User: The target is a SinR family protein from Propionispora.

Target sequence: MIYIITYNMKVDHPNYDKVSTAIQSLGQAVPALKSVWLLDSQYDANQVFETLGRYLQHDDRLFVAEITDNSMGWIDQPASFWLSQKFGLY

Starting binder sequence: SKKKKPGRMTPKELEEMEEEIEELLEEFLKNIGKFKNYEEFMKAFKKLMREVMEVMWDYGAPFNSRGFRKLEDAFFEKALKAFEKAVQ

In silico complex, binder last:
Amino acid sequence: MIYIITYNMKVDHPNYDKVSTAIQSLGQAVPALKSVWLLDSQYDANQVFETLGRYLQHDDRLFVAEITDNSMGWIDQPASFWLSQKFGLY
Amino acid sequence: SKKKKPGRMTPKELEEMEEEIEELLEEFLKNIGKFKNYEEFMKAFKKLMREVMEVMWDYGAPFNSRGFRKLEDAFFEKALKAFEKAVQ
């Protein structure tokens, strides 16, 4: 399952780097935009959300959604390449 | 090696990208007679589409999976017709 993960937390947050590490522990992942990741994981969205939520405080925001090839965007080029391969474009 | 970051293209940039992509197809079609069989044709066609995607990345085109498949389908139709005609 391919997920888009977006979160809102300050860059000086004590757990800022721990969120990115936790994302990468759930499967193959790449950063796509500032505070936006793509994740290929065997876990469902609830499992992904609960794992990442452990690093959040009450003012932080988190959204996890599965995506398909019905997607389009100006994202960082390494993420475009990664996603192209996941959807079998080359 | 000057690459544009992903972002909205000007109308001029879009036209330039489209011209480069069409030139890739035209060069592929010009050389269609070099492919001895369907396997060689398919390998070359897949390479063409990789080059097309790289041009699009160089211009900062968006990720667009369904749009790229539509472009690939259109290019494949032209390429296959040319290959079949050349093999006769």

Advisor: All structures and binding effects discussed here are computed predictions, not experimental measurements.

User: Is binding to the target preserved in the binder's p.Pro6Arg variant?

Advisor: No, it's predicted to be reduced. In the starting design, our first template, binder Pro6 sits in a loop and rests against target Trp74, Ile75 and Gln77. With arginine there, the binder has no reliable placement, so its new contacts are unknown. A compact proline ring may suit this largely nonpolar patch better than a long, charged side chain. The edit is dropped.

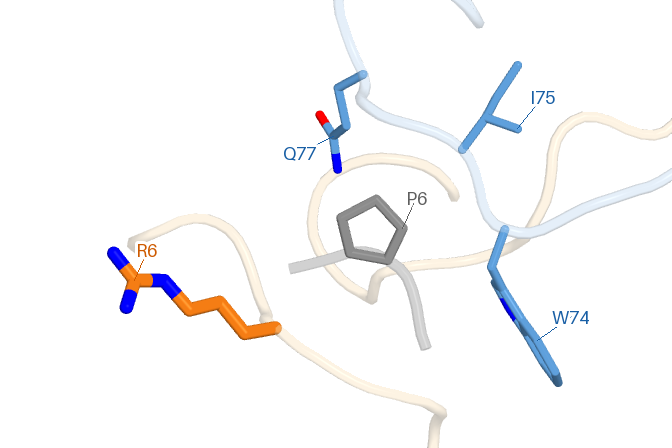
The p.Pro6Arg variant is laid onto the template's pose beside target Trp74, Ile75 and Gln77, with the old side chain gray, the new one orange and target residues blue. These views use one predicted model apiece and draw its polar contacts as dashes; the description keeps to bonds found in a majority of the models.

User: Does p.Pro6Leu compromise binding relative to the template?

Advisor: Yes, it compromises predicted binding. It is uncertain how this candidate sits, or whether anything replaces proline's contacts with target Trp74, Ile75 and Gln77. Since nonpolar leucine also falls short, proline's ring shape or its stiffening of the loop may be what counts. Pro6 stays.

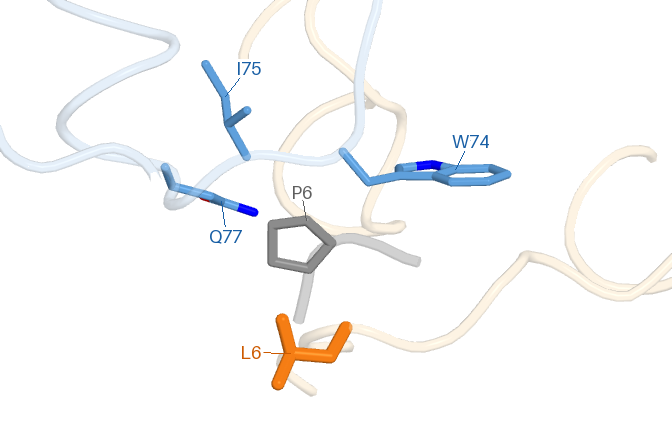
The p.Pro6Leu variant is overlaid on the template's pose near target Trp74, Ile75 and Gln77.

User: Does binding get worse or better with p.Ser65Gly and p.Arg66Leu together?

Advisor: Far better, according to the prediction. Both positions lie at the start of the binder's third helix. Ser65 touches target Asp69, whereas Gly65 makes a backbone-to-backbone hydrogen bond with target Ser71. Leu66 lies against target Asp69 and Asn70, as Arg66 does, but trades the salt bridge to Asp69 for a hydrogen bond between their backbones.

Binder Arg69 now forms a salt bridge with that aspartate, and binder Phe68 reaches target Leu89, although binder Phe63 leaves target Ile75. Glycine plausibly lets the backbones approach closely enough to pair, but neither edit is tested alone. This candidate becomes the template.

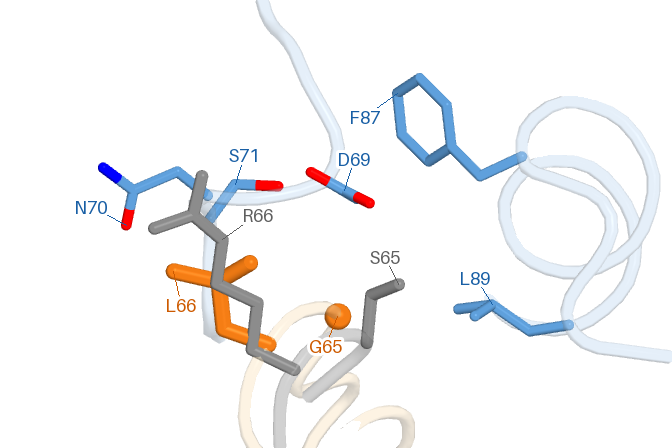
The p.Ser65Gly and p.Arg66Leu edits appear with target Asp69, Asn70, Ser71, Phe87 and Leu89.

User: Choose one label for p.Glu54Gln: beneficial, detrimental, or neutral.

Advisor: Detrimental, as modelled. In the current template, Glu54 on the second helix touches target Tyr90 and hydrogen-bonds to it. Gln54 holds no lasting contact with the target, and binder Met53 loses its contact with target Leu89. The neutral amide may be a poorer partner for this tyrosine than the charged carboxylate. The template is unchanged.

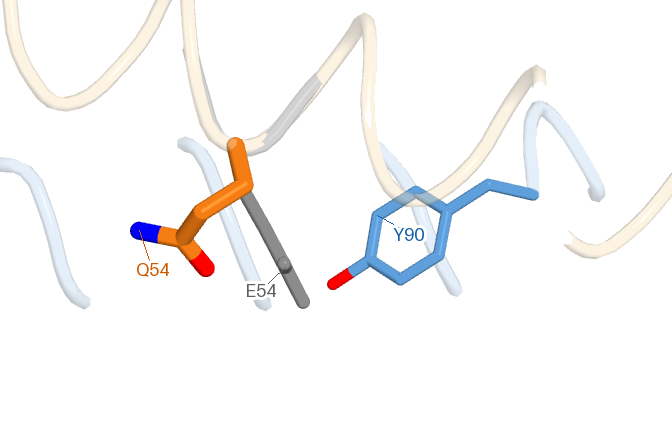
The p.Glu54Gln edit is shown with target Tyr90.

User: Could p.Lys4Arg with p.Arg50Tyr cost the binder some of its grip on the target?

Advisor: Yes, the predicted grip loosens. Lys4, in the binder's opening loop, has no consistent partner, and Arg4 only grazes target Gln77. On the second helix, Tyr50 meets target Tyr90 just as Arg50 does, but binder Glu54 and Trp57 lose their hold on Tyr90, hydrogen bond included. The new ring might disturb its neighbors, though the effects of the two edits can't be separated. Neither is kept.

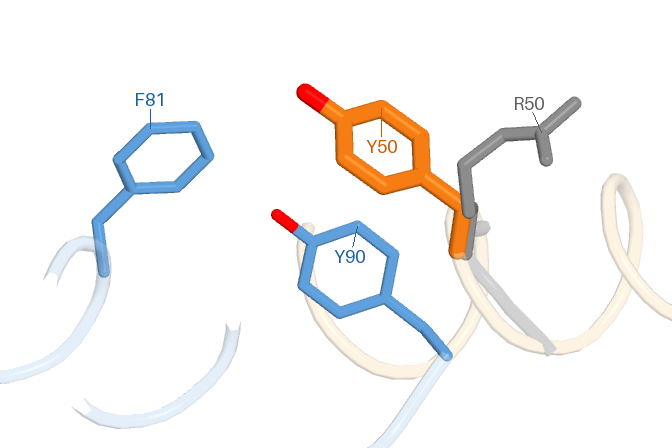
The p.Arg50Tyr edit is shown with target Phe81 and Tyr90.

User: With p.Pro6Arg and p.Leu66Ser in the binder, what outcome would you anticipate?

Advisor: A large decline in predicted binding. In the template, Pro6 lies against target Trp74 and Gln77, and Leu66 against target Asp69 and Asn70. The candidate has no dependable bound structure to compare. Arginine at position 6 is already unfavorable alone in the starting design, and small, polar serine may sacrifice leucine's packing too, but its share is unknown. Both edits are discarded.

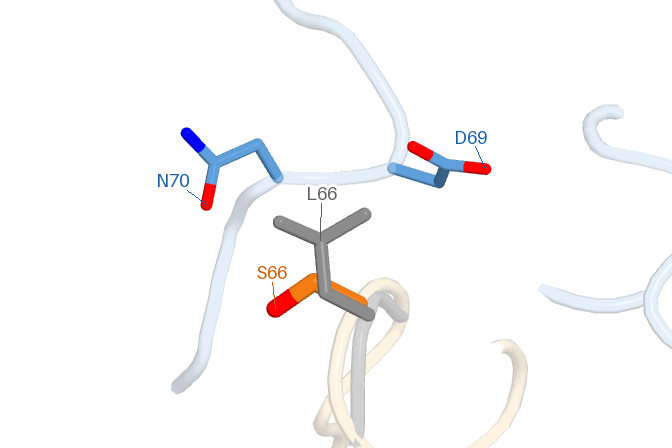
The p.Leu66Ser edit appears beside target Asp69 and Asn70.

User: Is binding preserved in the variant carrying p.Pro6Met and p.Arg50Tyr?

Advisor: No, it's predicted to be greatly reduced. Met6 gives up proline's contacts with target Trp74 and Gln77, and neighboring binder Gly7 loses its backbone hydrogen bond to Trp74. Tyr50 still touches target Tyr90, but binder Glu54 again parts from that residue. This fits the ideas that proline holds the loop in place and that Tyr50 disturbs its surroundings, without isolating either. The template stays as it is.

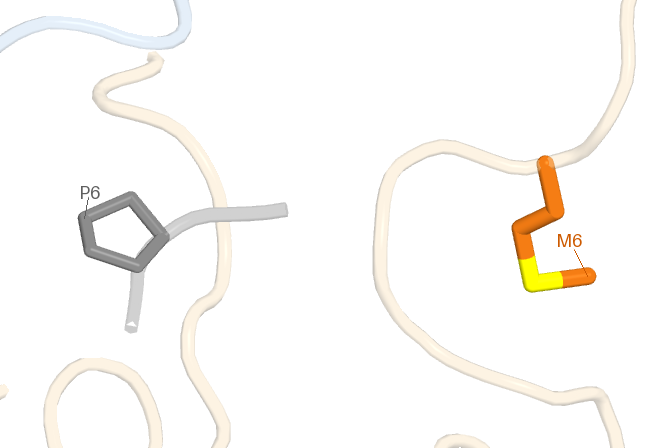
The p.Pro6Met edit is shown with the old binder laid onto the new pose and no target residue near enough to draw.

User: Does p.Asn64Phe compromise binding relative to the template?

Advisor: Yes, it's expected to. Asn64, in the loop before the binder's third helix, leans on target Met72. Phenylalanine keeps that contact but finds no new partner, while binder Leu66 stops packing against target Asp69. The bulky ring may unsettle the close fit of the adjoining segment. Asn64 is retained.

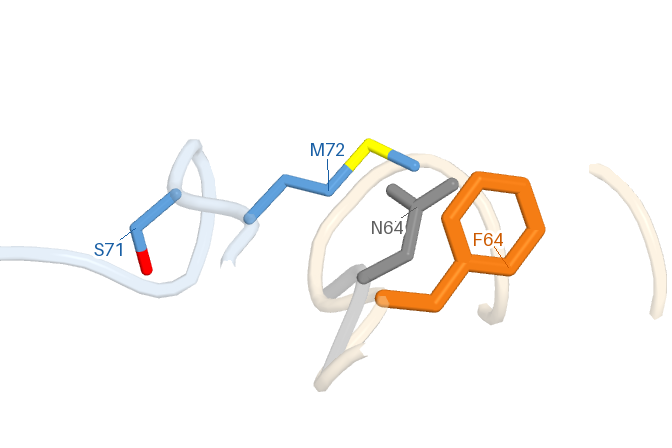
The p.Asn64Phe edit is shown with target Ser71 and Met72.

User: Can you tell me whether binding gets worse or better with p.Gly65Tyr?

Advisor: Far worse, the prediction says. The template's Gly65 hydrogen-bonds to the backbone of target Ser71, and with tyrosine no trustworthy arrangement of the complex emerges. Backbones this close probably leave no room for an aromatic side chain. Gly65 stays.

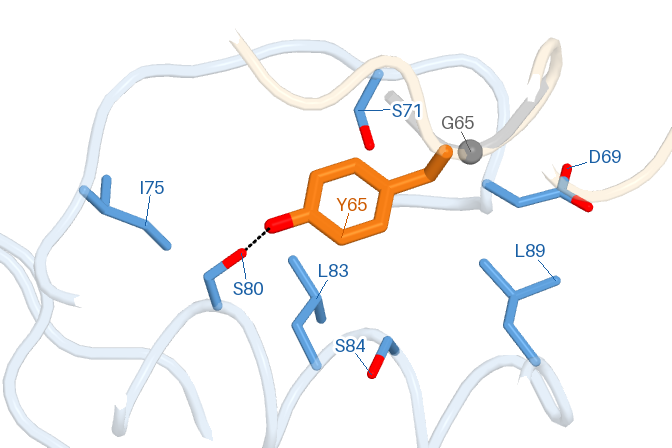
The p.Gly65Tyr edit appears among target Asp69, Ser71, Ile75, Ser80, Leu83, Ser84 and Leu89.

User: Choose one label for p.Pro62Arg: beneficial, detrimental, or neutral.

Advisor: Strongly detrimental, by prediction. Pro62, in the loop between the binder's second and third helices, nestles against target Met72, Gly73 and Trp74. The arginine candidate can't be placed with confidence. A flexible, charged residue likely suits this nonpolar surface poorly, and proline may also position binder Phe63 for its backbone hydrogen bond with target Gly73. The edit is not carried forward.

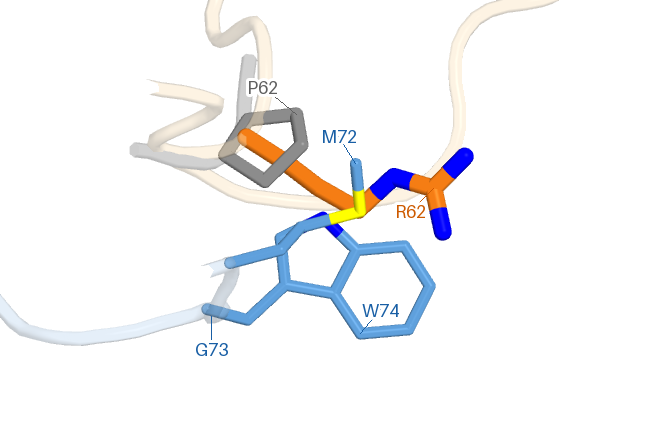
The p.Pro62Arg edit is shown with target Met72, Gly73 and Trp74.

User: Could p.Met53His cost the binder some of its grip?

Advisor: Yes, the modelled grip loosens sharply. Met53 extends from the binder's second helix to target Leu89 and Tyr90. Histidine reaches only Tyr90, and binder Glu54 loses both its hydrogen bond and its packing with that tyrosine. Pliable, nonpolar methionine seems to fill this space in a way that a rigid, polar ring cannot. The template keeps Met53.

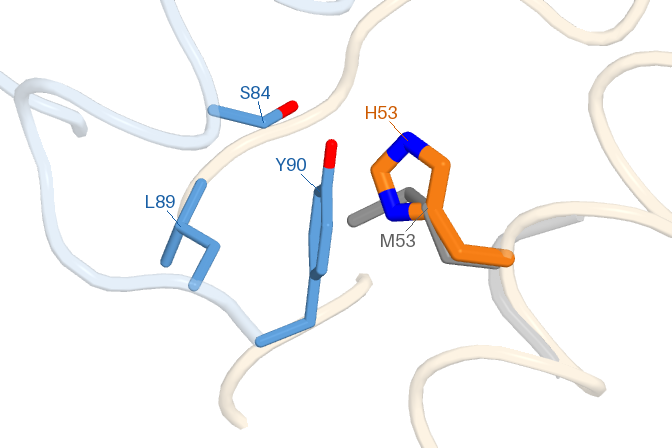
The p.Met53His edit appears with target Ser84, Leu89 and Tyr90.

User: What outcome would you anticipate from p.Lys4Asn combined with p.Asn64Tyr?

Advisor: A steep decline in computed binding. In the template, Lys4 has no stable target contact and Asn64 touches target Met72. The candidate's position is too uncertain for its contacts to explain the result. Together with p.Asn64Phe, it suggests that aromatic bulk is unwelcome at position 64, although the change at position 4 may contribute. Neither edit is adopted.

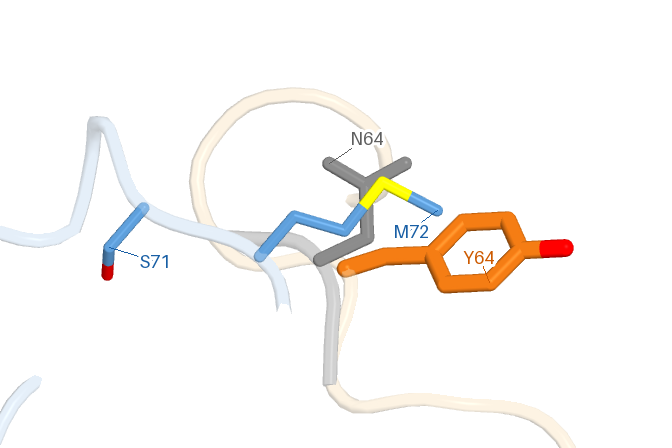
The p.Asn64Tyr edit is shown beside target Ser71 and Met72.

User: Is binding preserved in the p.Phe68Tyr variant?

Advisor: No, predicted binding is reduced. On the binder's third helix, Tyr68 keeps phenylalanine's contact with target Leu89 and adds a hydrogen bond, involving backbone, with target Tyr90. Binder Glu72 also comes to touch Tyr90. However, binder Glu54 and Trp57 both lose that tyrosine, so satisfying the added hydroxyl appears to cost more than it brings. Phe68 remains.

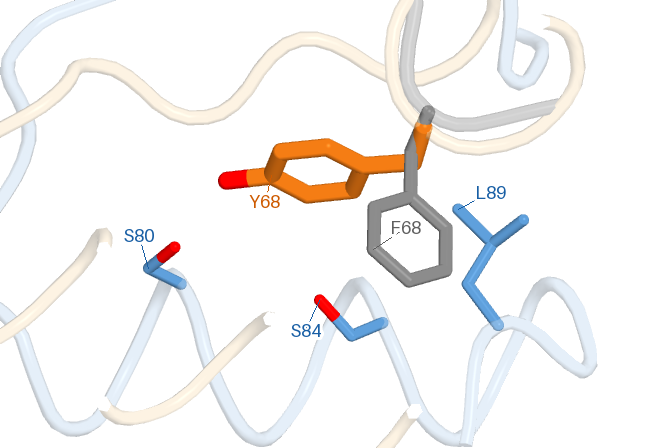
The p.Phe68Tyr edit is shown with target Ser80, Ser84 and Leu89.

User: Do p.Trp57Phe and p.Glu72Tyr together compromise binding relative to the template?

Advisor: No, they're a predicted improvement. On the binder's second helix, Trp57 touches target Phe81 and Tyr90, while the smaller Phe57 settles against Gln77, Ser80 and Phe81 of the target's helix. On the third helix, Glu72 has no steady partner, whereas Tyr72 reaches target Leu89.

The surroundings rearrange as well. Binder Lys46 and Met49 now meet target Tyr90, and binder Glu54 gives up its hydrogen bond to Tyr90 and lies against target Phe81. Binder Gly7 and Arg8 let go of target Trp74. Broader nonpolar packing may outweigh these losses, though the credit belongs to the pair of edits. This candidate becomes the template.

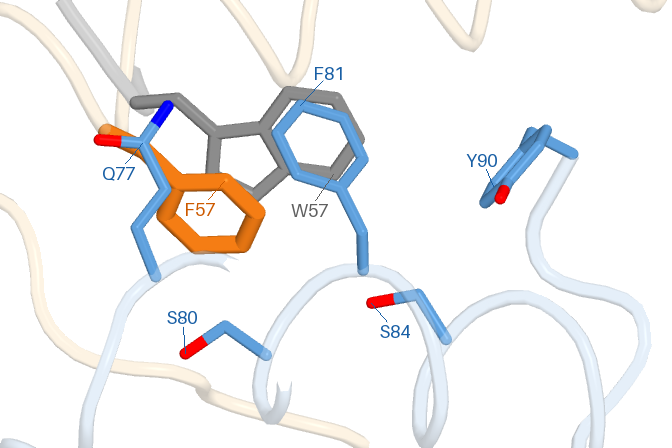
The p.Trp57Phe edit appears with target Gln77, Ser80, Phe81, Ser84 and Tyr90.

User: On this template, does binding get worse or better with p.Glu54Gln?

Advisor: Better, as predicted here. Gln54 keeps glutamate's contact with target Phe81 and adds a hydrogen bond to target Gln77, while binder Met53 also gains contact with Phe81. On the earlier template, the same edit breaks a hydrogen bond to target Tyr90. That bond is now already gone, and a neutral amide probably sits more comfortably beside an aromatic ring than a carboxylate does. An edit's value can thus depend on its neighbors. Gln54 joins the template.

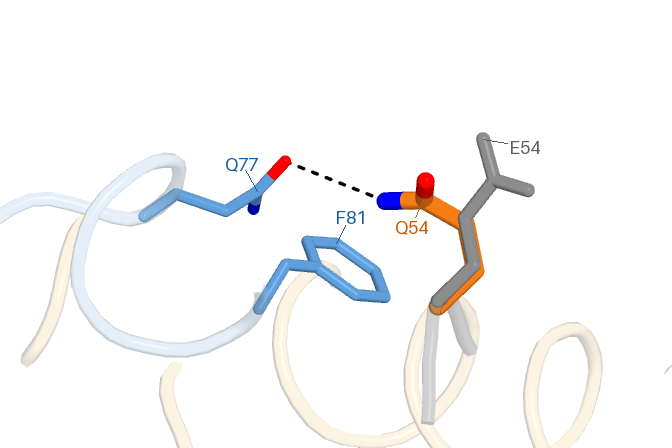
The p.Glu54Gln edit is shown with target Gln77 and Phe81.

User: Choose one label for p.Ile32Val with p.Lys78Ile: beneficial, detrimental, or neutral.

Advisor: Neutral, with predicted binding about the same. Position 32 is on the binder's first helix and position 78 on its third, and neither engages the target steadily before or after, which may explain the outcome. Binder Tyr72 picks up a contact with target Tyr90, without evident benefit. The edits are left out.

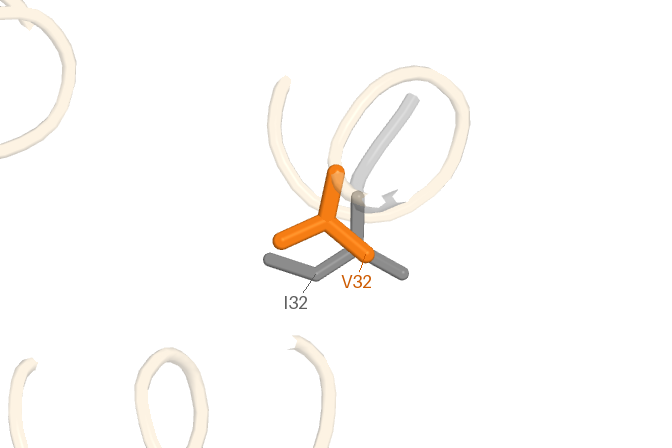
The p.Ile32Val edit is shown with no target residue close enough to draw.

User: Which design is best overall, and what does this target want from a binder?

Advisor: The best carries p.Glu54Gln, p.Trp57Phe, p.Ser65Gly, p.Arg66Leu and p.Glu72Tyr. It is predicted to bind far better than the starting design, and its interface is modelled with confidence.

Final binder sequence: SKKKKPGRMTPKELEEMEEEIEELLEEFLKNIGKFKNYEEFMKAFKKLMREVMQVMFDYGAPFNGLGFRKLYDAFFEKALKAFEKAVQ

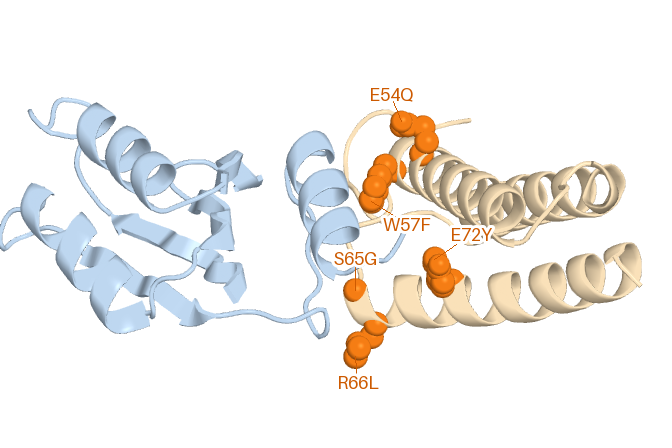
The whole final complex shows the target in pale blue and the binder in pale orange, with side chains that differ from the start as orange spheres.

The predictions favor a close backbone fit along the target loop from Asp69 to Trp74. Binder Gly60, Phe63, Gly65 and Leu66 supply backbone hydrogen bonds, with glycine and leucine favored as a pair at 65 and 66, and binder Arg69 supplies the salt bridge to target Asp69. Rigid prolines at 6 and 62 suit target Trp74, and a modest side chain such as asparagine suits position 64.

They also favor nonpolar and aromatic cover for the target's helix and its Leu89 and Tyr90 tail. This comes from the binder's flexible Met53, the rings of Phe63 and Phe68, and the jointly introduced Phe57 and Tyr72, while Lys46, Met49 and Arg50 gather around target Tyr90. At position 54 they prefer glutamate when it can bond to target Tyr90, and glutamine when it faces target Gln77 and Phe81.

The predictions argue against replacing either proline, putting aromatic bulk at 64 or 65, placing histidine at 53 or adding a hydroxyl to Phe68. Tyrosine at 50 also looks unfavorable, though it appears only alongside other edits.